A Nanobody Against the Helical Face of GrpB

The binder covers a largely helical surface of glutamate-rich protein GrpB, from Bacillaceae, where aromatic and aliphatic side chains lie among charged ones. Every structure and every effect on binding described here is computed, not measured.

Target sequence: MHIYIYNSDEWRNNILFRDFLISHEWARKEYRELKERLAITYAFDRVSYTKAKAPFIRKILELARIQ

Starting nanobody: QVQLQESGGGLVQAGGSLRLSCAASGSISNLNAVGWYRQAPGKQRELVAHSVSGGNTGYADSVKGRFTISRDNAKNTVYLQMNSLKPEDTAVYYCNAVEFVVGSGVKEYWGQGTQVTVSS

Predicted complex (target, then binder):
């Protein structure tokens, strides 16, 4: 029997991102505003919408990794 | 738009201290994060310390307890106090500021860097 607790860099990153937003009202506000504008800009293009969020997410994760 | 200029680098013996300054051409009080990166020859640039909006600070494990980031919003200046310096702290140190901007998500501002050299 094996337990596959593995490689959840994505899992860990999702938790780090969520926890940072929970702790920082300014980050929640900025993320909400980003999503609202990108939804207008890319209303019919989910791939571009997701791609355009990535720089924000990467920067938040960079900040969240050191404490 | 913010322009950043570092100063305070130089040559120092191991165990010594330096204080880096980063002067900003505009207000830093509304920036979402300010921080210091460093890059040694042949290595990737790494985040060393940051101060985020709301006052929280963070430090890389390699510098915790030795380095302190602070800011003076009235002077639009960010500082990095570096104590107990080691030869492995030798690098070019860069000031960084982050503004999250509608439509782009992230806007980063970088200084040109200041050399810190720690001799044995």
């Amino acid at each position: 029997m094996h337990i596959y607790i593995y490689n959840s860099d994505e899992w860990r990153n999702n938790i780090l991102f969520r926890d940072f937003l929970i702790s920082h009202e300014w980050a929640r506000k900025e993320y909400r505003e980003l999503k609202e504008r990108l939804a207008i800009t890319y209303a019919f293009d989910r791939v571009s919408y997701t791609k355009a969020k990535a720089p924000f997410i990467r920067k938040i994760l960079e900040l969240a990794r050191i404490q | 738009q913010v322009q950043l200029q570092e100063s305070g680098g130089g040559l120092v013996q191991a165990g010594g201290s330096l204080r880096l300054s980063c002067a900003a051409s505009g207000s830093i009080s509304n920036l979402n994060a300010v921080g210091w990166y460093r890059q040694a020859p042949g290595k990737q640039r790494e985040l060393v310390a940051h101060s985020v909006s709301g006052g929280n600070t963070g430090y890389a494990d390699s510098v915790k307890g030795r380095f302190t980031i602070s800011r003076d919003n009235a002077k639009n200046t960010v500082y990095l106090q570096m104590n107990s310096l080691k030869p492995e702290d030798t690098a070019v140190y860069y000031c960084n500021a982050v503004e999250f901007v509608v439509g782009s998500g992230v806007k980063e501002y970088w200084g040109q860097g200041t050399q810190v050299t720690v001799s044995s």

Residues are numbered sequentially along each chain, not by an antibody scheme. Each round makes swaps in the running best, initially this starting nanobody, and every swapped residue belongs to the binder.

The first round puts glutamine in place of Gly58, a CDR2 residue that grazes target Ile66 and Gln67. Engineered into the running best, the swap is predicted to loosen binding. No reliable pose emerges; perhaps this position has little room for a side chain.

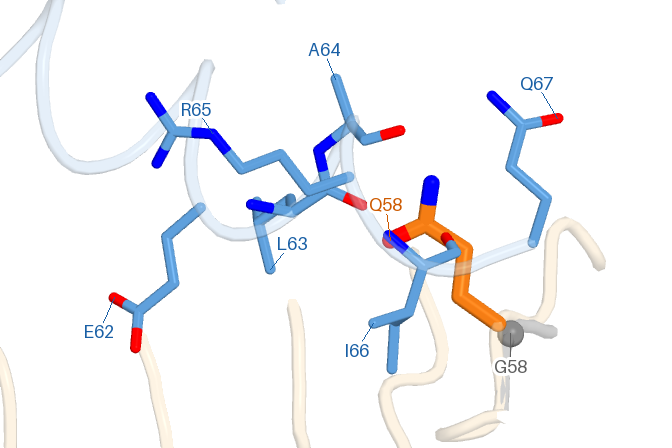
Glutamine in place of Gly58, overlaid on the earlier pose near target Ile66 and Gln67, with the old residue gray, the new orange and the target blue. Each close-up shows one of several predicted models, with close polar atoms joined by dashes; the text goes by what most predictions agree on, which may be fewer bonds.

Next, CDR3 takes arginine in place of both Phe100 and Gly103. The phenylalanine packs against target Trp26, Glu30, Phe56, Lys59 and Ile60, while the glycine brushes target Arg37. Once both are in the sequence, expected affinity is lower. The pose is uncertain, but a charge probably suits the largely nonpolar site of Phe100 poorly.

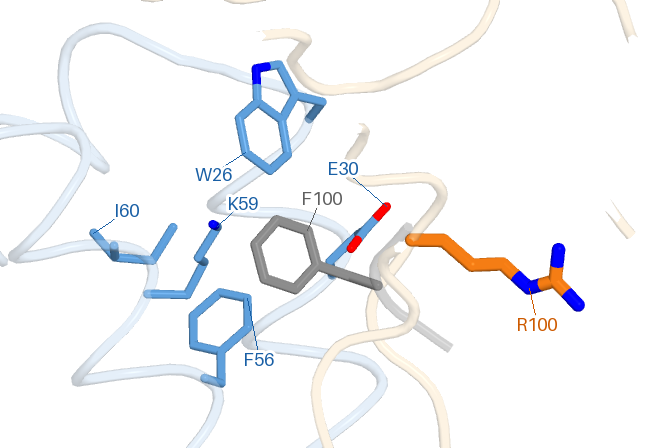
Arginine in place of Phe100, with target Trp26, Phe56 and Ile60.

The third round puts proline in place of Val102, phenylalanine in place of Gly103 and threonine in place of Ser104. The valine rests on target Arg37, the glycine skims it, and the serine has no steady partner. With these in place, the binder roughly matches the running best in prediction and is not kept. Proline preserves the packing and the others make only glancing contacts, suggesting a tolerant loop tip.

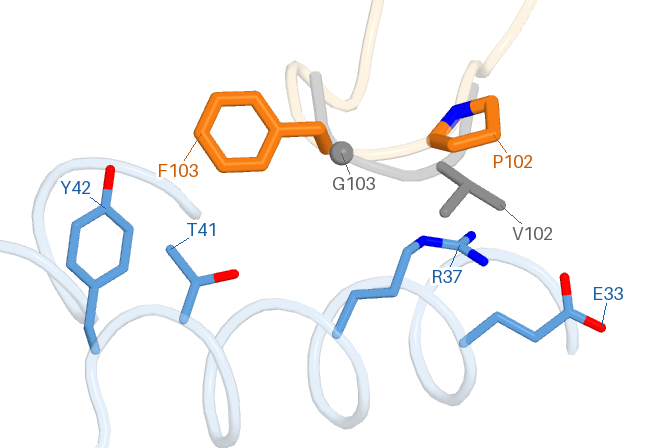
Proline in place of Val102 and phenylalanine in place of Gly103, near target Glu33 and Arg37.

Phenylalanine in place of Gly58, beside target Ile66 and Gln67, is then paired with isoleucine in place of Val102, on target Arg37. Together they loosen modelled binding. Without a trustworthy pose neither can be blamed, though crowding at position 58 would fit the glutamine result.

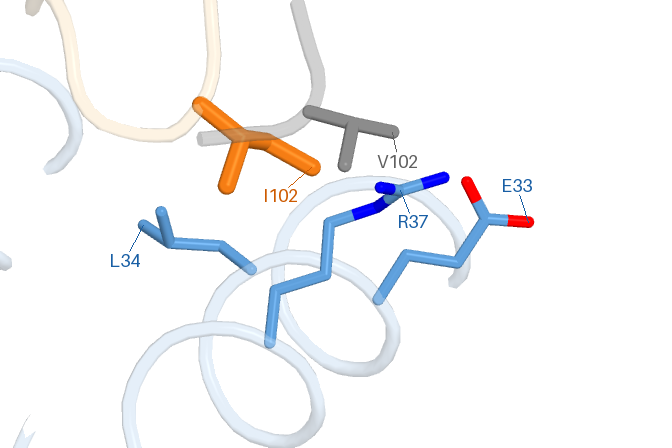
Isoleucine in place of Val102, near target Glu33, Leu34 and Arg37.

In CDR1, Asn32 packs against target Trp26. With phenylalanine in place of Asn32, predicted affinity falls. The model cannot place this variant securely; the small polar amide may suit a spot bordered by target Glu30 better than a ring does.

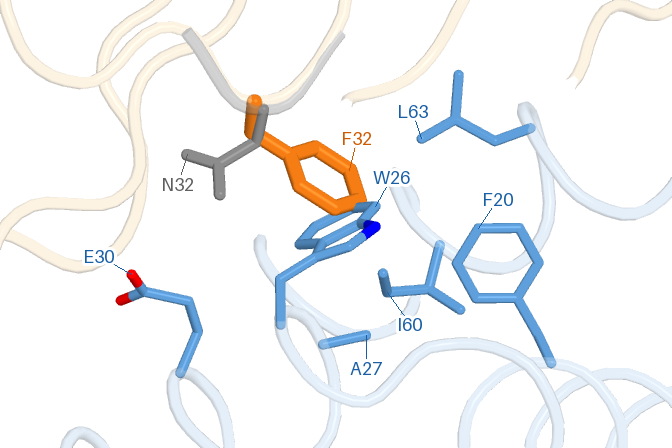
Phenylalanine in place of Asn32, overlaid on the earlier pose near target Trp26 and Glu30.

The sixth round combines leucine in place of Asn32, on target Trp26, with tyrosine in place of Glu108, which forms a salt bridge to target Lys59 but lies near the like-charged target Glu62. The binder is predicted to underperform the running best. Its pose is unresolved, but losing the bridge may cost more than relieving the repulsion gains.

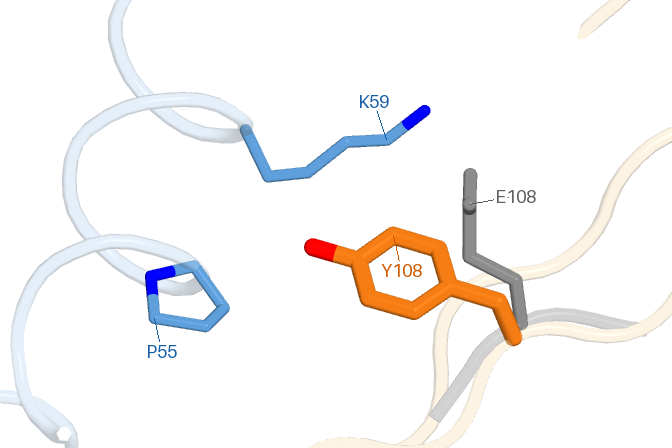
Tyrosine in place of Glu108, overlaid on the earlier pose near target Pro55 and Lys59.

Threonine in place of Ser53, which packs on target Trp26 and hydrogen-bonds to it through the backbone, comes with leucine in place of Phe100, which touches the same tryptophan. The pair weakens computed binding and yields no dependable pose. Leucine is nonpolar but may not cover what the ring covers.

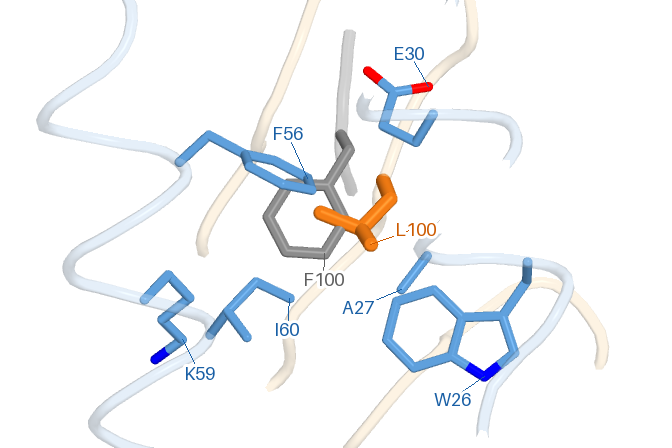
Leucine in place of Phe100, with target Trp26, Phe56 and Ile60.

The eighth round puts threonine in place of Asn32, leucine in place of Thr57, isoleucine in place of Val106 and proline in place of Glu108. On the target, the old residues respectively touch Trp26, graze Gln67, pack on Pro55, Phe56 and Lys59, and pair with Lys59. Expected affinity is lower. The pose is unclear, and the missing salt bridge is only one possible cause.

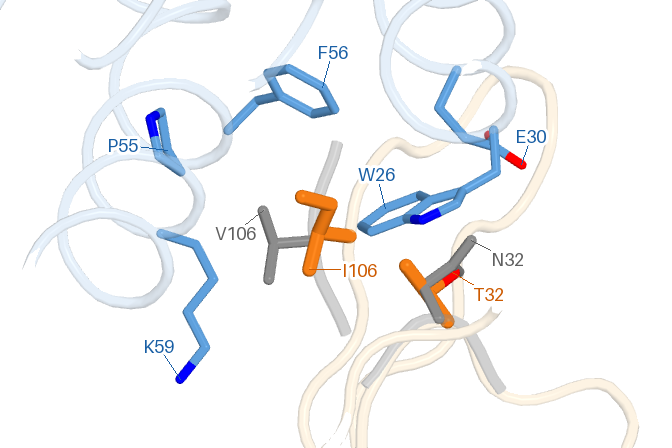
Isoleucine in place of Val106 and threonine in place of Asn32, overlaid on the earlier pose near target Trp26, Pro55 and Phe56.

Then come histidine in place of Thr57 and phenylalanine in place of Tyr59, both at the fringe near target Gln67. They are joined by leucine in place of Phe100, on target Trp26 and Phe56, and methionine in place of Val102, on target Arg37. This binder is predicted to trail the running best. No convincing pose appears, and the lost ring at position 100 is again a suspect.

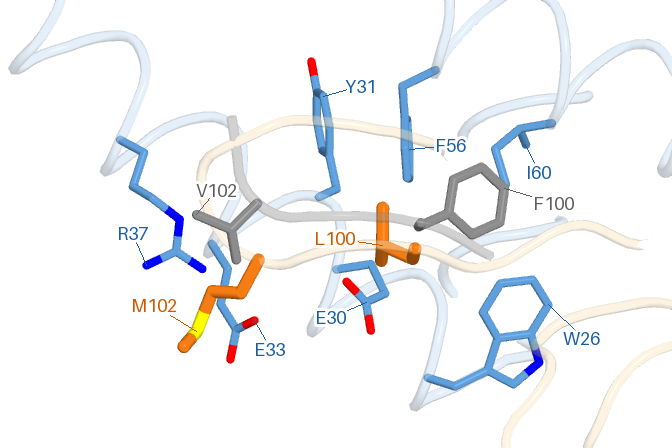
Leucine in place of Phe100 and methionine in place of Val102, overlaid on the earlier pose near target Trp26, Arg37 and Phe56.

The tenth round isolates isoleucine in place of Val106, which lies against target Pro55, Phe56 and Lys59. The swap roughly preserves predicted binding and is not kept. The extra carbon seems tolerated, although an uncertain pose leaves that in doubt.

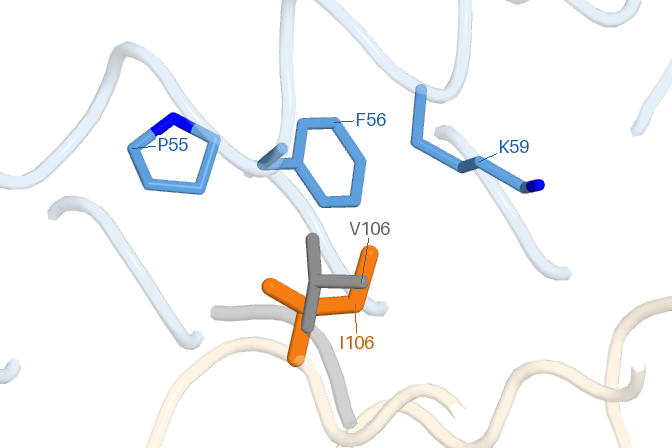
Isoleucine in place of Val106, with target Pro55, Phe56 and Lys59.

The next round puts leucine in place of Val52, arginine in place of Tyr59 and phenylalanine in place of Gly103. The valine packs on target Trp26, the tyrosine skims target Ile66 and Gln67, and the glycine brushes target Arg37. Computed affinity is higher, and this becomes the running best. Leu52 now reaches target Phe20, His24 and Leu63 as well, Phe103 packs on target Arg37, and Arg59 stays peripheral. Binder Asn32 gains a hydrogen bond to target Glu30. Fuller nonpolar packing probably helps, though no swap is tested alone.

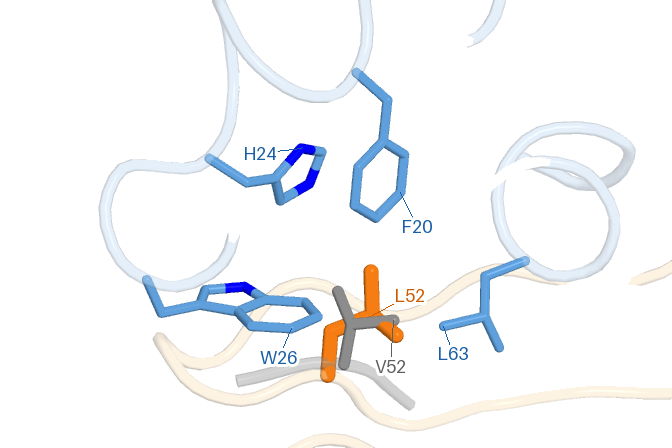
Leucine in place of Val52, with target Phe20, His24, Trp26 and Leu63.

Glutamine in place of Val98, tyrosine in place of Phe100 and tyrosine in place of Glu108 follow, changing three residues that touch target Lys59. The binder is predicted to fall far behind the running best. There is no reliable pose, but the swaps plausibly add polar groups to close packing while removing the salt bridge.

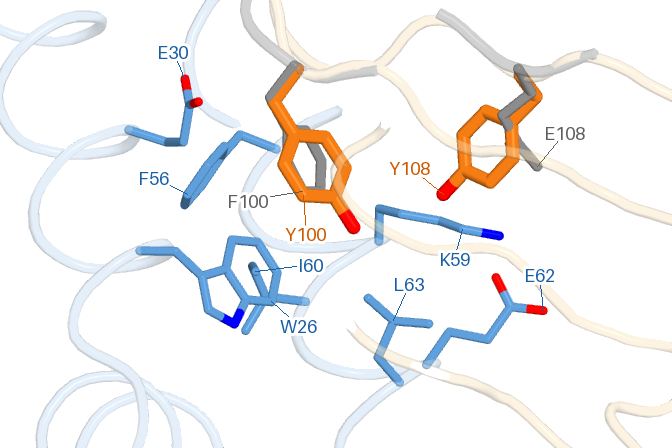
Tyrosine in place of both Phe100 and Glu108, overlaid on the earlier pose near target Trp26, Lys59 and Glu62.

The thirteenth round puts phenylalanine in place of Gly58, serine in place of Val98, isoleucine in place of Phe100 and isoleucine in place of Val101. The glycine grazes target Ile66 and Gln67, Val98 and Phe100 flank target Lys59, and Val101 has no steady contact. The combination greatly loosens modelled binding. No pose is secure, though smaller side chains at 98 and 100 could leave gaps.

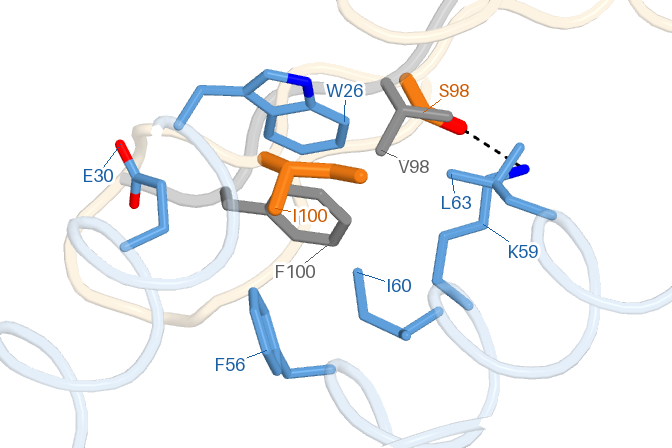
Isoleucine in place of Phe100 and serine in place of Val98, with target Trp26, Phe56 and Lys59.

Lysine in place of Ser53 alters a residue that holds target Trp26 by packing and a backbone hydrogen bond. Once it is in the sequence, expected affinity rises, and the swap is kept. Both interactions persist and none is added, so the contacts do not explain the gain.

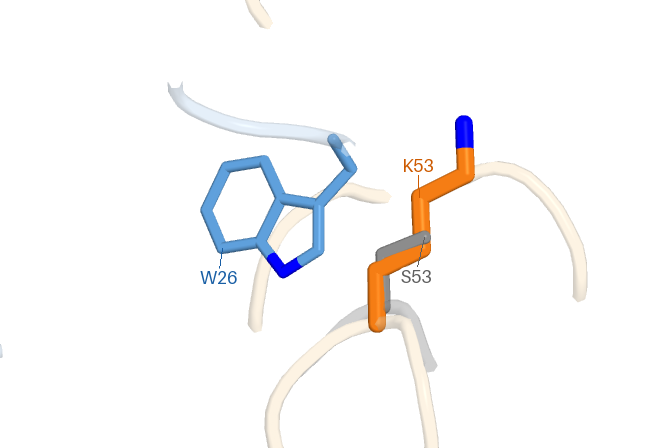
Lysine in place of Ser53, with target Trp26.

Serine in place of Val101, which has no steady partner, accompanies arginine in place of Val102, which by now has both packing and a backbone hydrogen bond with target Arg37. The binder is predicted to outperform the running best and replaces it. Ser101 makes no steady contact, and Arg102 retains only the hydrogen bond. Binder Val106 regains packing on target Phe56, while binder Asn32 loses its bond to target Glu30. These mixed changes offer no clear reason.

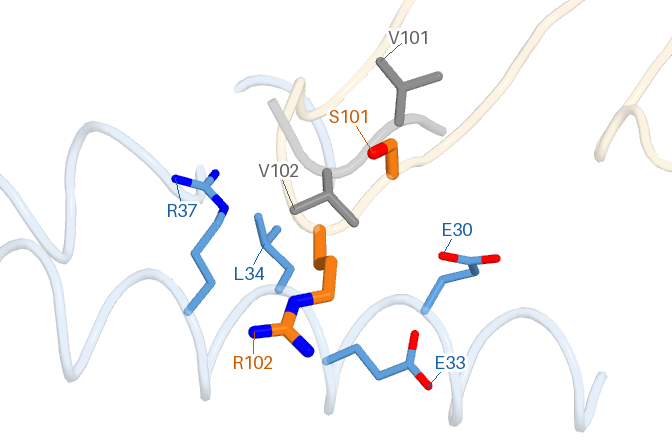
Arginine in place of Val102 and serine in place of Val101, near target Glu33 and Arg37.

The sixteenth round puts serine in place of Asn56, hydrogen-bonded to target His24, and proline in place of Arg102, whose backbone bonds to target Arg37. The pair tightens predicted binding and is carried forward. Serine keeps the histidine bond, proline trades its position's bond for packing on target Glu33, and binder Phe103 settles back onto target Arg37. Proline may steady the loop, although it brought no evident gain in its earlier combination.

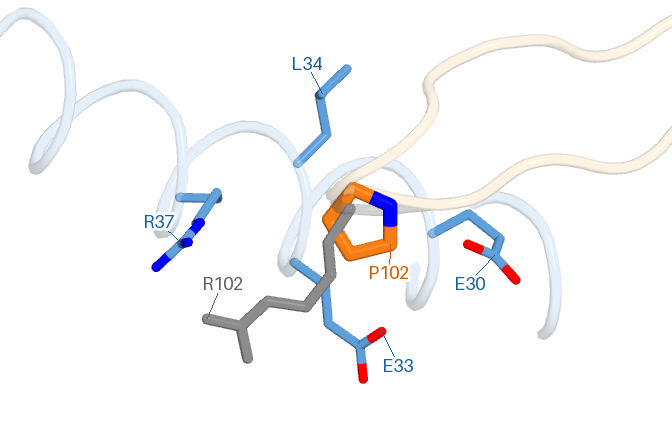
Proline in place of Arg102, near target Glu33 and Arg37.

Arginine in place of Pro102, which rests on target Glu33, is then combined with three swaps at positions lacking steady contacts: leucine in place of Val34, threonine in place of Ser104 and alanine in place of Gly105. Computed affinity is higher, giving a new running best. Arg102 packs on target Glu33 and Arg37 and forms a salt bridge with the glutamate. Ala105 meets target Leu34, and binder Phe100 reaches target Leu63, although binder Arg59 loses a hydrogen bond to the backbone of target Gln67. The other two swaps add no steady contacts. Arginine made no such bridge before, so its benefit probably depends on the surrounding loop.

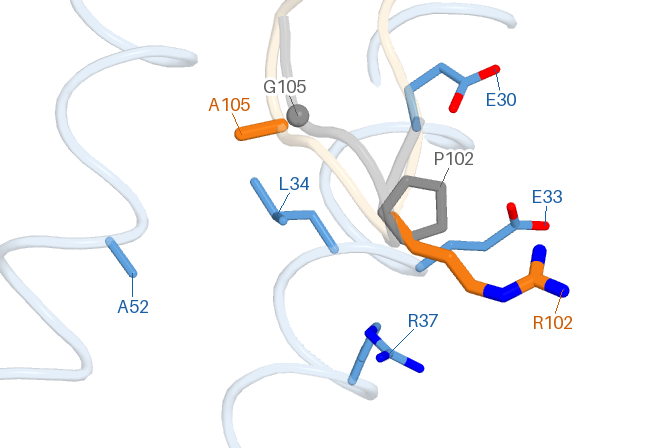
Arginine in place of Pro102 and alanine in place of Gly105, with target Glu33, Leu34 and Arg37.

The eighteenth round puts leucine in place of Ala33, arginine in place of Ala105 and alanine in place of Val106. On the target, these residues respectively pack on Leu63, on Leu34, and on Pro55 and Lys59. The binder is predicted to underperform the running best by a wide margin. With no dependable pose, crowding at the two alanine sites and lost packing at 106 are both plausible causes.

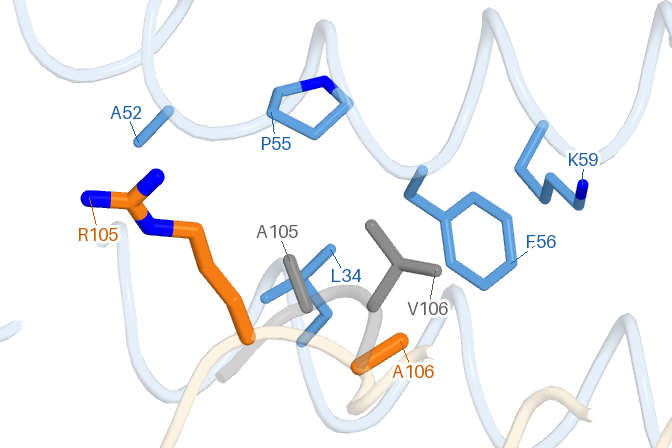
Arginine in place of Ala105 and alanine in place of Val106, overlaid on the earlier pose near target Leu34, Pro55 and Lys59.

The best design overall comes from the seventeenth round. It is predicted to bind far better than the start, with a confidently modelled interface. Its new residues are Leu34, Leu52, Lys53, Ser56, Arg59, Ser101, Arg102, Phe103, Thr104 and Ala105.

Final nanobody: QVQLQESGGGLVQAGGSLRLSCAASGSISNLNALGWYRQAPGKQRELVAHSLKGGSTGRADSVKGRFTISRDNAKNTVYLQMNSLKPEDTAVYYCNAVEFSRFTAVKEYWGQGTQVTVSS

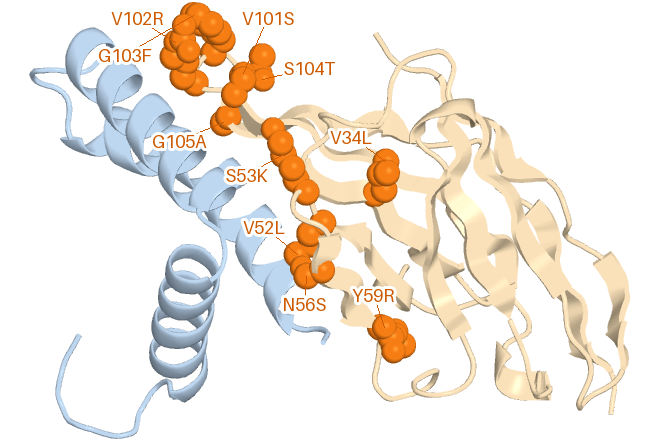
The final complex, with the target pale blue, the binder pale orange and side chains that differ from the start as orange spheres.

The predictions favor a binder that covers the target's nonpolar patch with Phe100, against target Trp26, Phe56, Ile60 and Leu63, and with Leu52, against target Phe20, His24 and Leu63. Target Lys59 is best met by compact nonpolar side chains at binder positions 98 and 106, an acid at 108 and a hydrogen bond from binder Tyr37. Binder Leu47 and His50 cover target Leu63 and Ile66, while Asn32 and Lys53 lie on target Trp26. The CDR3 tip is more adaptable, and does best in the models with Arg102 pairing with target Glu33, Phe103 on target Arg37 and a small Ala105 on target Leu34.

The predictions argue against enlarging binder Gly58 or replacing Asn32 with a bulky nonpolar residue. They also discourage replacing Phe100 or Glu108, shrinking Val106, making position 98 polar or adding bulk at 33 and 105, although those changes appear only in combinations and their separate costs are unknown.